# Designing a nanobody against a bacterial 2Fe-2S ferredoxin-type protein

Target sequence: MAVLHVTDRDGRNHTLEGAEGWRVMEILRDHGVGVEGICGGACDCATCHVIVAPDWAGRLHPAREDELLKLDELPAIEATSRLSCQILWEEALDGLTLTLAEVN

Starting nanobody (VHH) sequence: EVQLVESGGGLVQPGGSLRLSCAASGFKSPILYMSWVRQAPGKGLEWVATINEHSTEIDYVDSVQGRFTISRDNAKKSLYLQMNSLRAEDTAVYYCARAAPYGYGGYYSFYKRGQGTLVTVSS

This is the structural model for those sequences.
């Protein structure tokens, strides 16, 4: 069973079961963690902003230019920031660790 | 919208100096990795230098090492390139660019750049 570790904006920890081929945003939304009320998954919504644990950041596919451009416009950007709508879950990501970023 | 605007280019004799500036706007967070890249007439884009947000990781292409100095002022959201001992082969349009710190196959991705500023080194 492959799982995603998430620290939400209240500092609470969640262990969420992933589904192959789902976007990480969809996993979060399916479990009610931090993405309620977002737009339909386009790279234009701050609620998808996550900070990936440093030891995991290099193991993800590189962000595409559209994602990088959007990230530059968001508050609270860090070096390992990603948009969760752009991360596709796969079983090899078992243990992926991330924190939901502030949306303001 | 994020914008990058370069300035400080001009005509200079070999051995001379110029200081390029880049004004950044539209960022809501501290700006991360920034680079200078250049394009000589009829040539492809060449990476020149990169600096991280803390000015603790700085890299240069070999051909400018020891002659150029990249720096930044985070309060002014500005990036600089001090160019000394200029040579004819430094003639190019210089762009400041946002760089992805972990790029494609070990390269930086320069996914956003300004319109550029022309540096001409000629007698």
């Amino acid at each position: 069973m492959a799982v995603l570790h998430v620290t939400d904006r209240d500092g609470r920890n969640h262990t969420l079961e992933g589904a192959e081929g789902w976007r990480v945003m969809e996993i979060l939304r399916d479990h009610g963690v931090g993405v309620e009320g977002i737009c339909g998954g386009a790279c234009d919504c701050a609620t998808c902003h996550v900070i990936v644990a440093p030891d995991w950041a290099g193991r993800l596919h590189p962000a595409r230019e559209d994602e990088l451009l959007k990230l530059d416009e968001l508050p609270a950007i860090e070096a390992t920031s990603r948009l969760s709508c752009q991360i596709l879950w796969e079983e090899a990501l078992d243990g992926l660790t991330l924190t939901l970023a502030e949306v303001n | 919208e994020v914008q990058l605007v370069e300035s400080g280019g001009g005509l200079v004799q070999p051995g001379g100096s110029l200081r390029l500036s880049c004004a950044a706007s539209g960022f809501k967070s501290p700006i991360l990795y920034m680079s200078w890249v250049r394009q000589a007439p009829g040539k492809g884009l060449e990476w020149v230098a990169t600096i991280n947000e803390h000015s603790t990781e700085i890299d240069y292409v070999d051909s400018v090492q020891g002659r150029f100095t990249i720096s930044r002022d985070n309060a002014k959201k500005s990036l600089y390139l001090q160019m000394n001992s200029l040579r004819a082969e430094d003639t190019a349009v210089y762009y400041c660019a946002r760089a992805a710190p972990y790029g494609y196959g070990g390269y930086y991705s320069f996914y956003k750049r300004g319109q550029g500023t022309l540096v001409t080194v000629s007698s």

The target is a bacterial 2Fe-2S ferredoxin-type domain-containing protein. Its site has a helical part, where acidic Glu65, Asp72 and Glu73 accompany hydrophobic Leu68 and Leu69, and a loop running from Leu74 to Ala79. The nanobody meets the helical part mainly through its CDR3 binding loop, and the target loop through CDR1. Numbering is sequential along each chain and follows no antibody scheme.

Every structure and binding outcome here comes from computation, not experiment. Each design adds one mutation to the template, meaning the best design so far.

## Design 1: R98H

What happens when histidine replaces Arg98 in the binder's CDR3?

Prediction: R98H ranks far lower than the starting template. Arg98 lies against target Asp72 and forms a salt bridge with it, whereas the variant cannot be placed reliably. Histidine, shorter and mostly neutral, probably cannot maintain that charge pair.

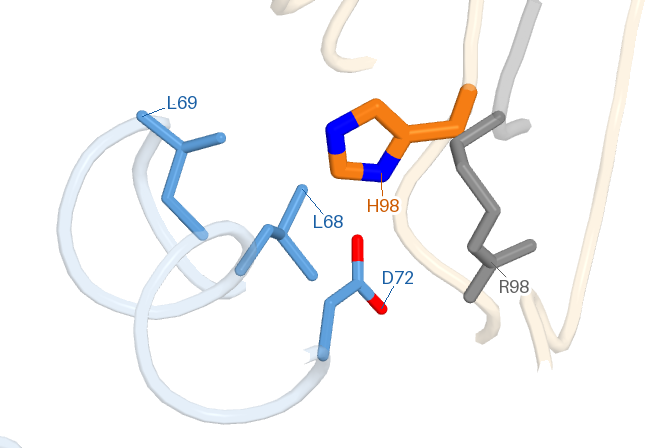
R98H is shown with the old side chain in gray, the new one in orange and target Leu68, Leu69 and Asp72 in blue. The close-ups each come from a single predicted structure, whose polar contacts are dashed; the description keeps to bonds found in a majority of the models.

## Design 2: Y111K

How does lysine compare with Tyr111 in CDR3?

Prediction: With Y111K, predicted binding is much weaker. Tyr111 rests against target Glu65, Leu68, Leu69 and Asp72, and hydrogen-bonds to Asp72. No dependable complex emerges with lysine, suggesting that a positive charge cannot replace the ring, even among acidic neighbors.

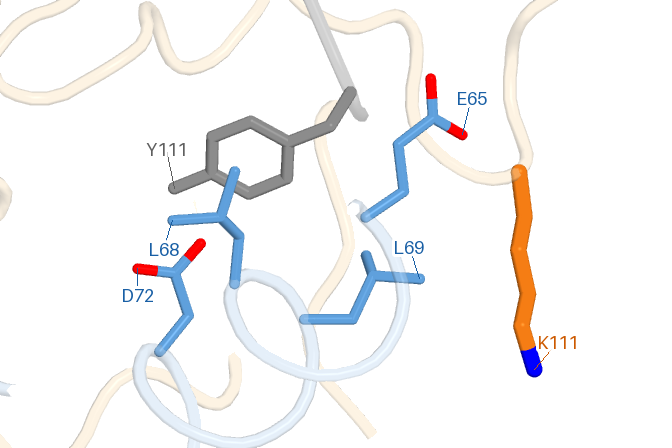
Y111K is overlaid on the template's pose beside target Glu65, Leu68, Leu69 and Asp72.

## Design 3: L32W

What follows from enlarging Leu32 in CDR1 to tryptophan?

Prediction: L32W is predicted to be very damaging. Leucine touches target Ile77 and Glu78, while the variant's position is uncertain. The broad indole ring may be too bulky beside this loop.

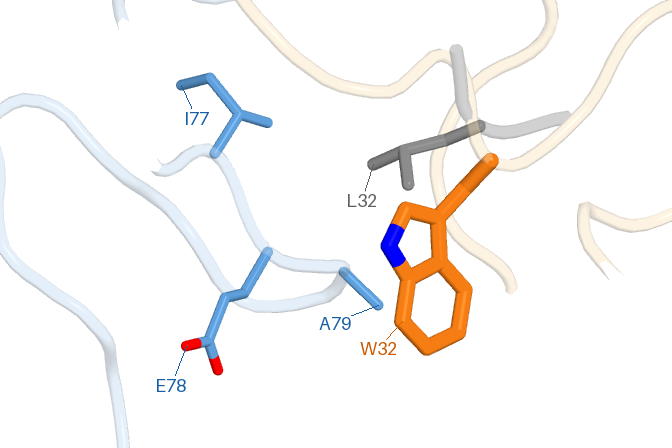
L32W is overlaid on the template's pose near target Ile77, Glu78 and Ala79.

## Design 4: S109Y

What happens when tyrosine replaces Ser109 in CDR3?

Prediction: S109Y is predicted to bind more tightly, and it becomes the template. Serine makes no consistent target contact, but tyrosine hydrogen-bonds to target Glu65 and lies against Glu65 and Leu68. Its length seems to bring a hydroxyl within reach of the acid while its ring covers the leucine.

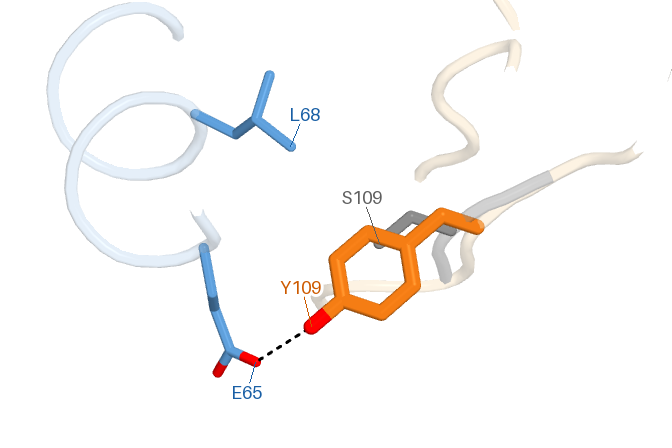
S109Y appears with target Glu65 and Leu68.

## Design 5: R98N

How does asparagine fare in place of the binder's Arg98?

Prediction: R98N ranks far below the template. Arginine pairs with target Asp72, and asparagine leaves no trustworthy arrangement to inspect. An amide can hydrogen-bond, but it probably lacks the reach and charge needed here.

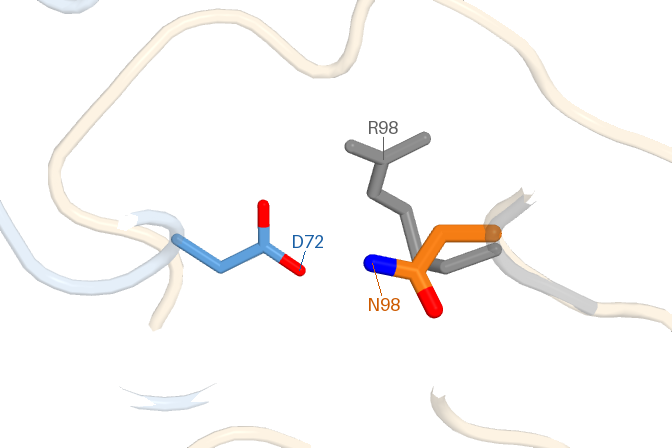
R98N is overlaid on the template's pose beside target Asp72.

## Design 6: S29F

What does phenylalanine do in place of Ser29 in CDR1?

Prediction: Predicted binding is far weaker with S29F. In the template, Ser29 hydrogen-bonds to the target backbone at Leu74, Ala76 and Ile77 and nestles against Pro75 and Ile77. The variant has no reliable placement, plausibly because phenylalanine removes the hydroxyl and crowds the loop.

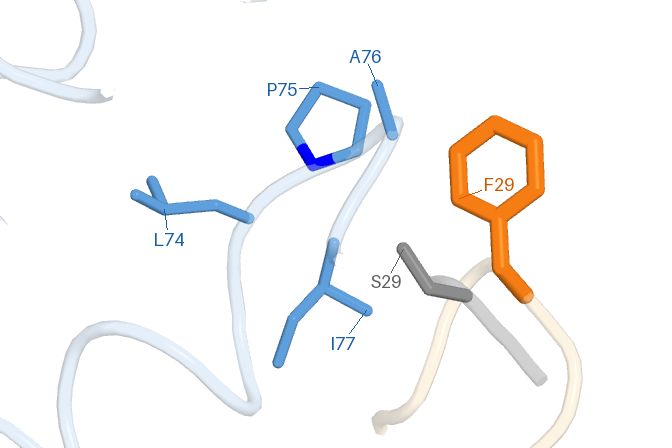
S29F appears with target Leu74, Pro75, Ala76 and Ile77.

## Design 7: S29L

How does leucine compare with the binder's Ser29?

Prediction: S29L also ranks far lower. Serine's bonds to the target backbone give way to an uncertain complex. Leucine is smaller than phenylalanine, but it still adds bulk and removes the hydroxyl, and either change could be responsible.

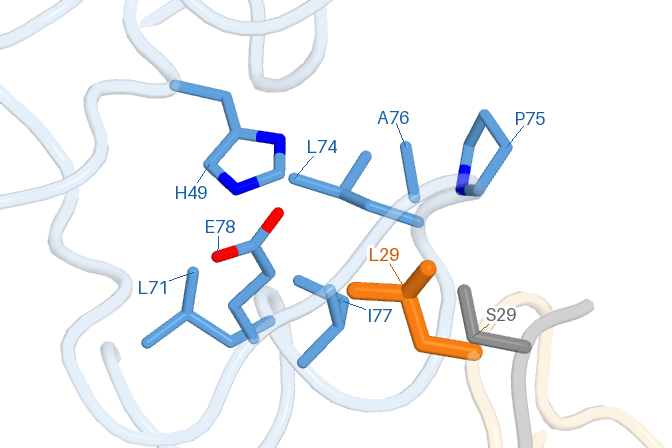
S29L is overlaid on the template's pose among target His49, Leu71 and Leu74 through Glu78.

## Design 8: A100M

What follows from lengthening Ala100 in CDR3 to methionine?

Prediction: A100M is predicted to be tolerated, ranking about level, and the template keeps alanine. Both side chains touch target Leu68, while binder Tyr109 loses its packing against target Glu65 in the variant. The extra length finds no new partner, which may explain the lack of gain.

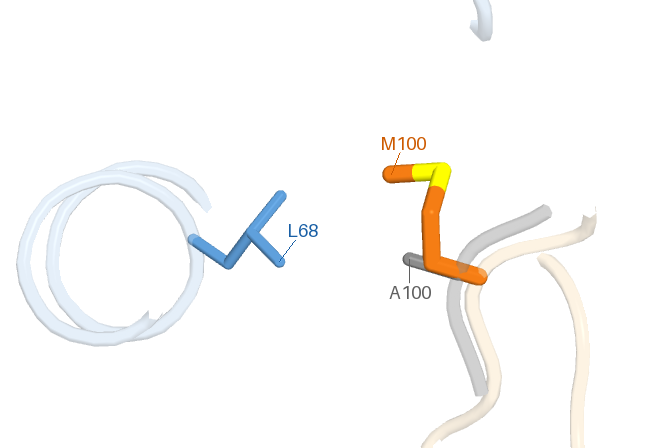
A100M appears with target Leu68.

## Design 9: L32W

How does tryptophan fare at binder position 32 now that Tyr109 is present?

Prediction: L32W is again predicted to bind much more weakly. Leu32 contacts target Ile77 in this template, and the variant cannot be positioned with confidence. The added CDR3 contacts apparently do not offset the larger side chain.

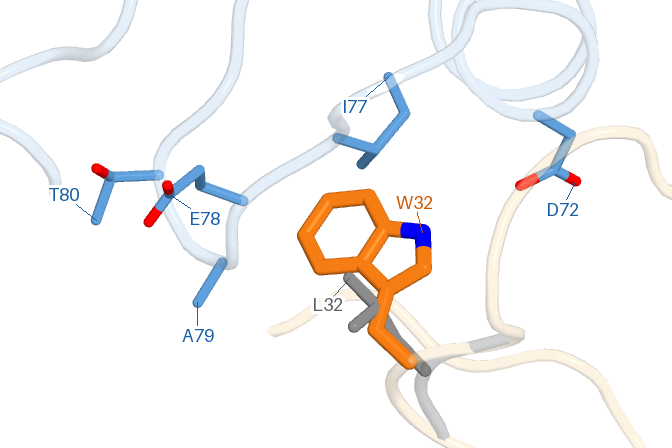
L32W appears with target Asp72, Ile77, Glu78, Ala79 and Thr80.

## Design 10: Y111L

What happens when leucine replaces the binder's Tyr111?

Prediction: Y111L ranks far lower. Tyrosine spans the target's helical patch and hydrogen-bonds to its Asp72, whereas leucine yields no dependable complex. Hydrophobic character alone seems insufficient without the broad ring and its hydroxyl.

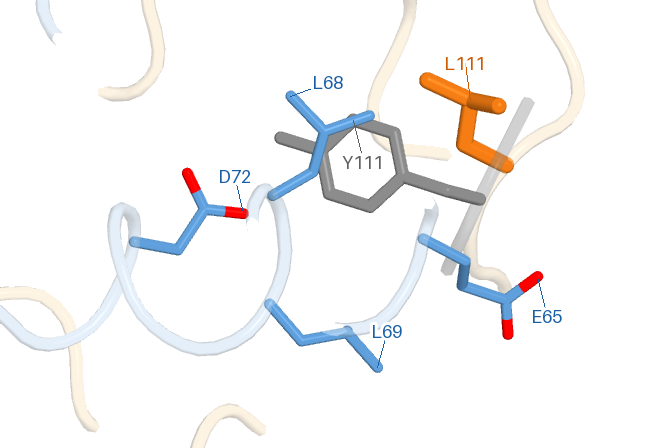
Y111L is overlaid on the template's pose beside target Glu65, Leu68, Leu69 and Asp72.

## Design 11: S29W

What does tryptophan do in place of the binder's Ser29?

Prediction: S29W is predicted to be severely damaging. Serine sits close against the target loop's backbone, and the variant's contacts cannot be assigned. Tryptophan can donate a hydrogen bond, but its ring is probably too large for this space.

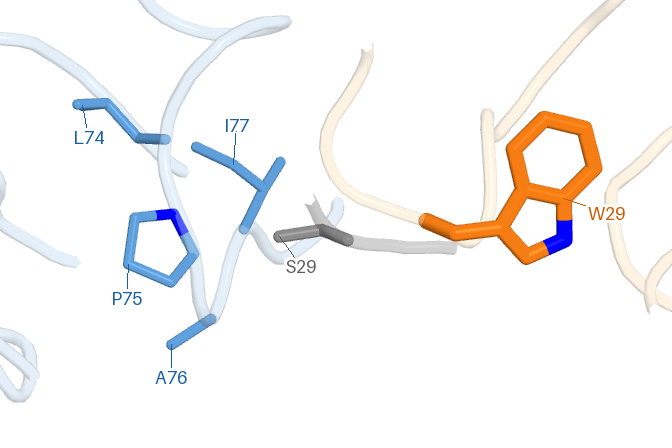
S29W is overlaid on the template's pose near target Leu74, Pro75, Ala76 and Ile77.

## Design 12: P30K

How does lysine compare with Pro30 in CDR1?

Prediction: With P30K, predicted binding is much stronger, and this design becomes the template. Proline has no lasting target contact, while lysine lies against target Glu78 and forms a salt bridge with it. Binder Leu32 gains contact with target Ala79, although binder Ser29 loses its bond to the target backbone at Leu74. The charge pair is a likely source of the gain, and removing proline may also let CDR1 adjust.

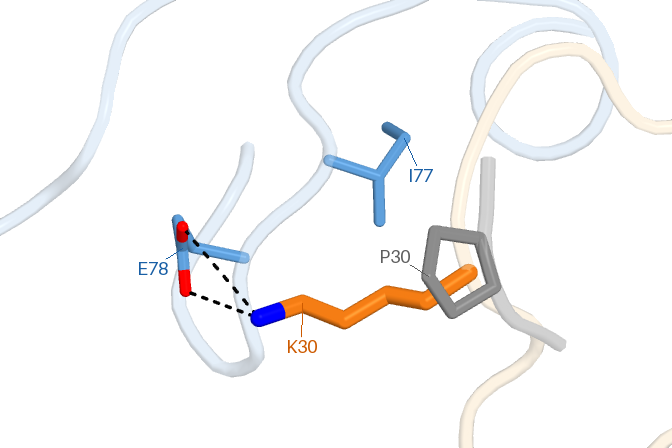
P30K appears with target Ile77 and Glu78.

## Design 13: S29M

How does methionine fare in place of the binder's Ser29?

Prediction: S29M ranks far below the template. Ser29 now bonds to the target backbone at Ala76 and Ile77 and touches Pro75 and Ile77. Methionine gives no reliable placement, so flexibility does not appear to compensate for extra size and a missing hydroxyl.

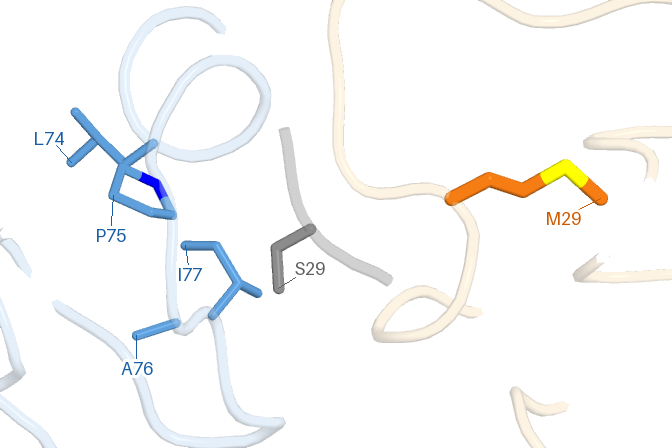
S29M is overlaid on the template's pose near target Leu74, Pro75, Ala76 and Ile77.

## Design 14: Y111Q

What follows from exchanging the binder's Tyr111 for glutamine?

Prediction: Y111Q is predicted to bind far more weakly. Tyrosine's contacts along the target helix give way to an unresolved interface. Glutamine could in principle hydrogen-bond to target Asp72, but it probably cannot cover the neighboring leucines as a ring does.

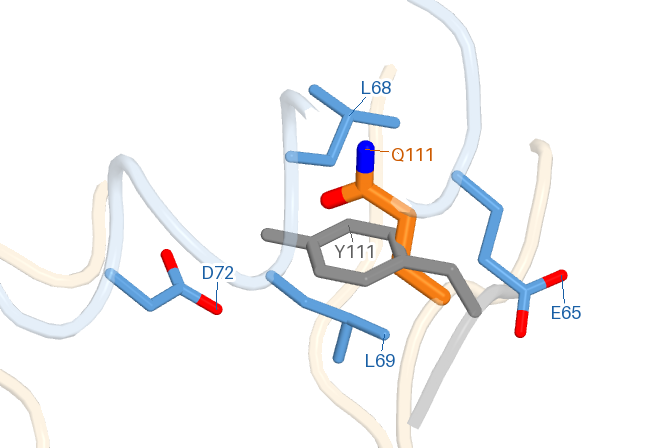
Y111Q is overlaid on the template's pose beside target Glu65, Leu68, Leu69 and Asp72.

## Design 15: K30N

What happens when asparagine replaces the binder's Lys30?

Prediction: K30N ranks lower, so lysine stays. Asparagine has no consistent target contact, the salt bridge to target Glu78 disappears, and binder Leu32 no longer touches target Ala79. This suggests that lysine itself contributes, beyond any effect of removing proline.

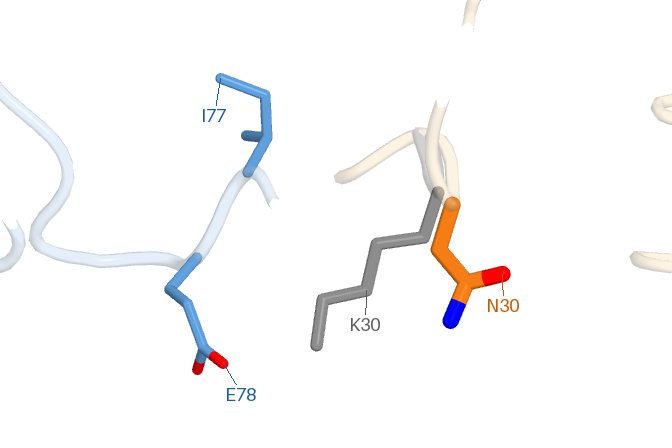
K30N appears with target Ile77 and Glu78.

## Design 16: R98K

How does lysine compare with the binder's Arg98?

Prediction: Predicted binding is weaker with R98K, and the template keeps arginine. Lysine only grazes target Asp72, where arginine forms a salt bridge. The loss is smaller than with histidine or asparagine, so positive charge probably helps, while arginine's longer reach and branched guanidinium group seem to fit best.

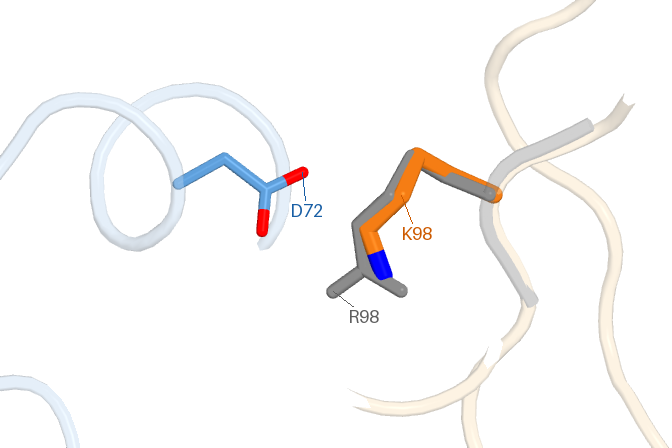
R98K appears with target Asp72.

## The highest-ranked design

Design 12, carrying S109Y and P30K, is the best overall and ranks far higher than the start. Its interface is predicted with moderate confidence.

Final sequence: EVQLVESGGGLVQPGGSLRLSCAASGFKSKILYMSWVRQAPGKGLEWVATINEHSTEIDYVDSVQGRFTISRDNAKKSLYLQMNSLRAEDTAVYYCARAAPYGYGGYYYFYKRGQGTLVTVSS

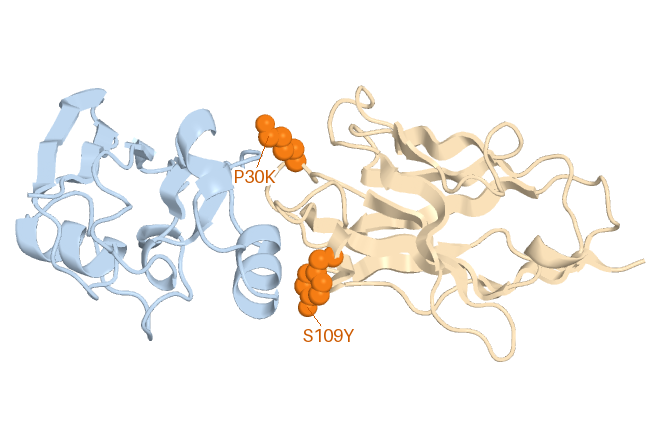
The whole final complex shows the target in pale blue and the binder in pale orange, with the binder's changed side chains, Lys30 and Tyr109, as orange spheres.

## What this target wants from a binder

Along the target's helical patch, the predictions favor arginine at binder position 98 to pair with target Asp72. They also favor tyrosines at 109 and 111, whose rings meet the target's leucines and which hydrogen-bond to its Glu65 and Asp72, respectively. Binder position 100 accepts alanine or methionine about equally.

Along the target loop, the predictions favor a small serine at binder position 29 for backbone hydrogen bonds, lysine at 30 to pair with target Glu78, and leucine over tryptophan at 32. Binder Val2, Phe27, Lys28 and Lys112 also touch the target, but their preferences are untested.

The predictions argue against larger hydrophobic residues at 29, against lysine, leucine or glutamine in place of the ring at 111, and against shorter or neutral side chains at 30 and 98. Overall, they favor long side chains that reach the target's acids, together with a compact fit where the binder meets its backbone.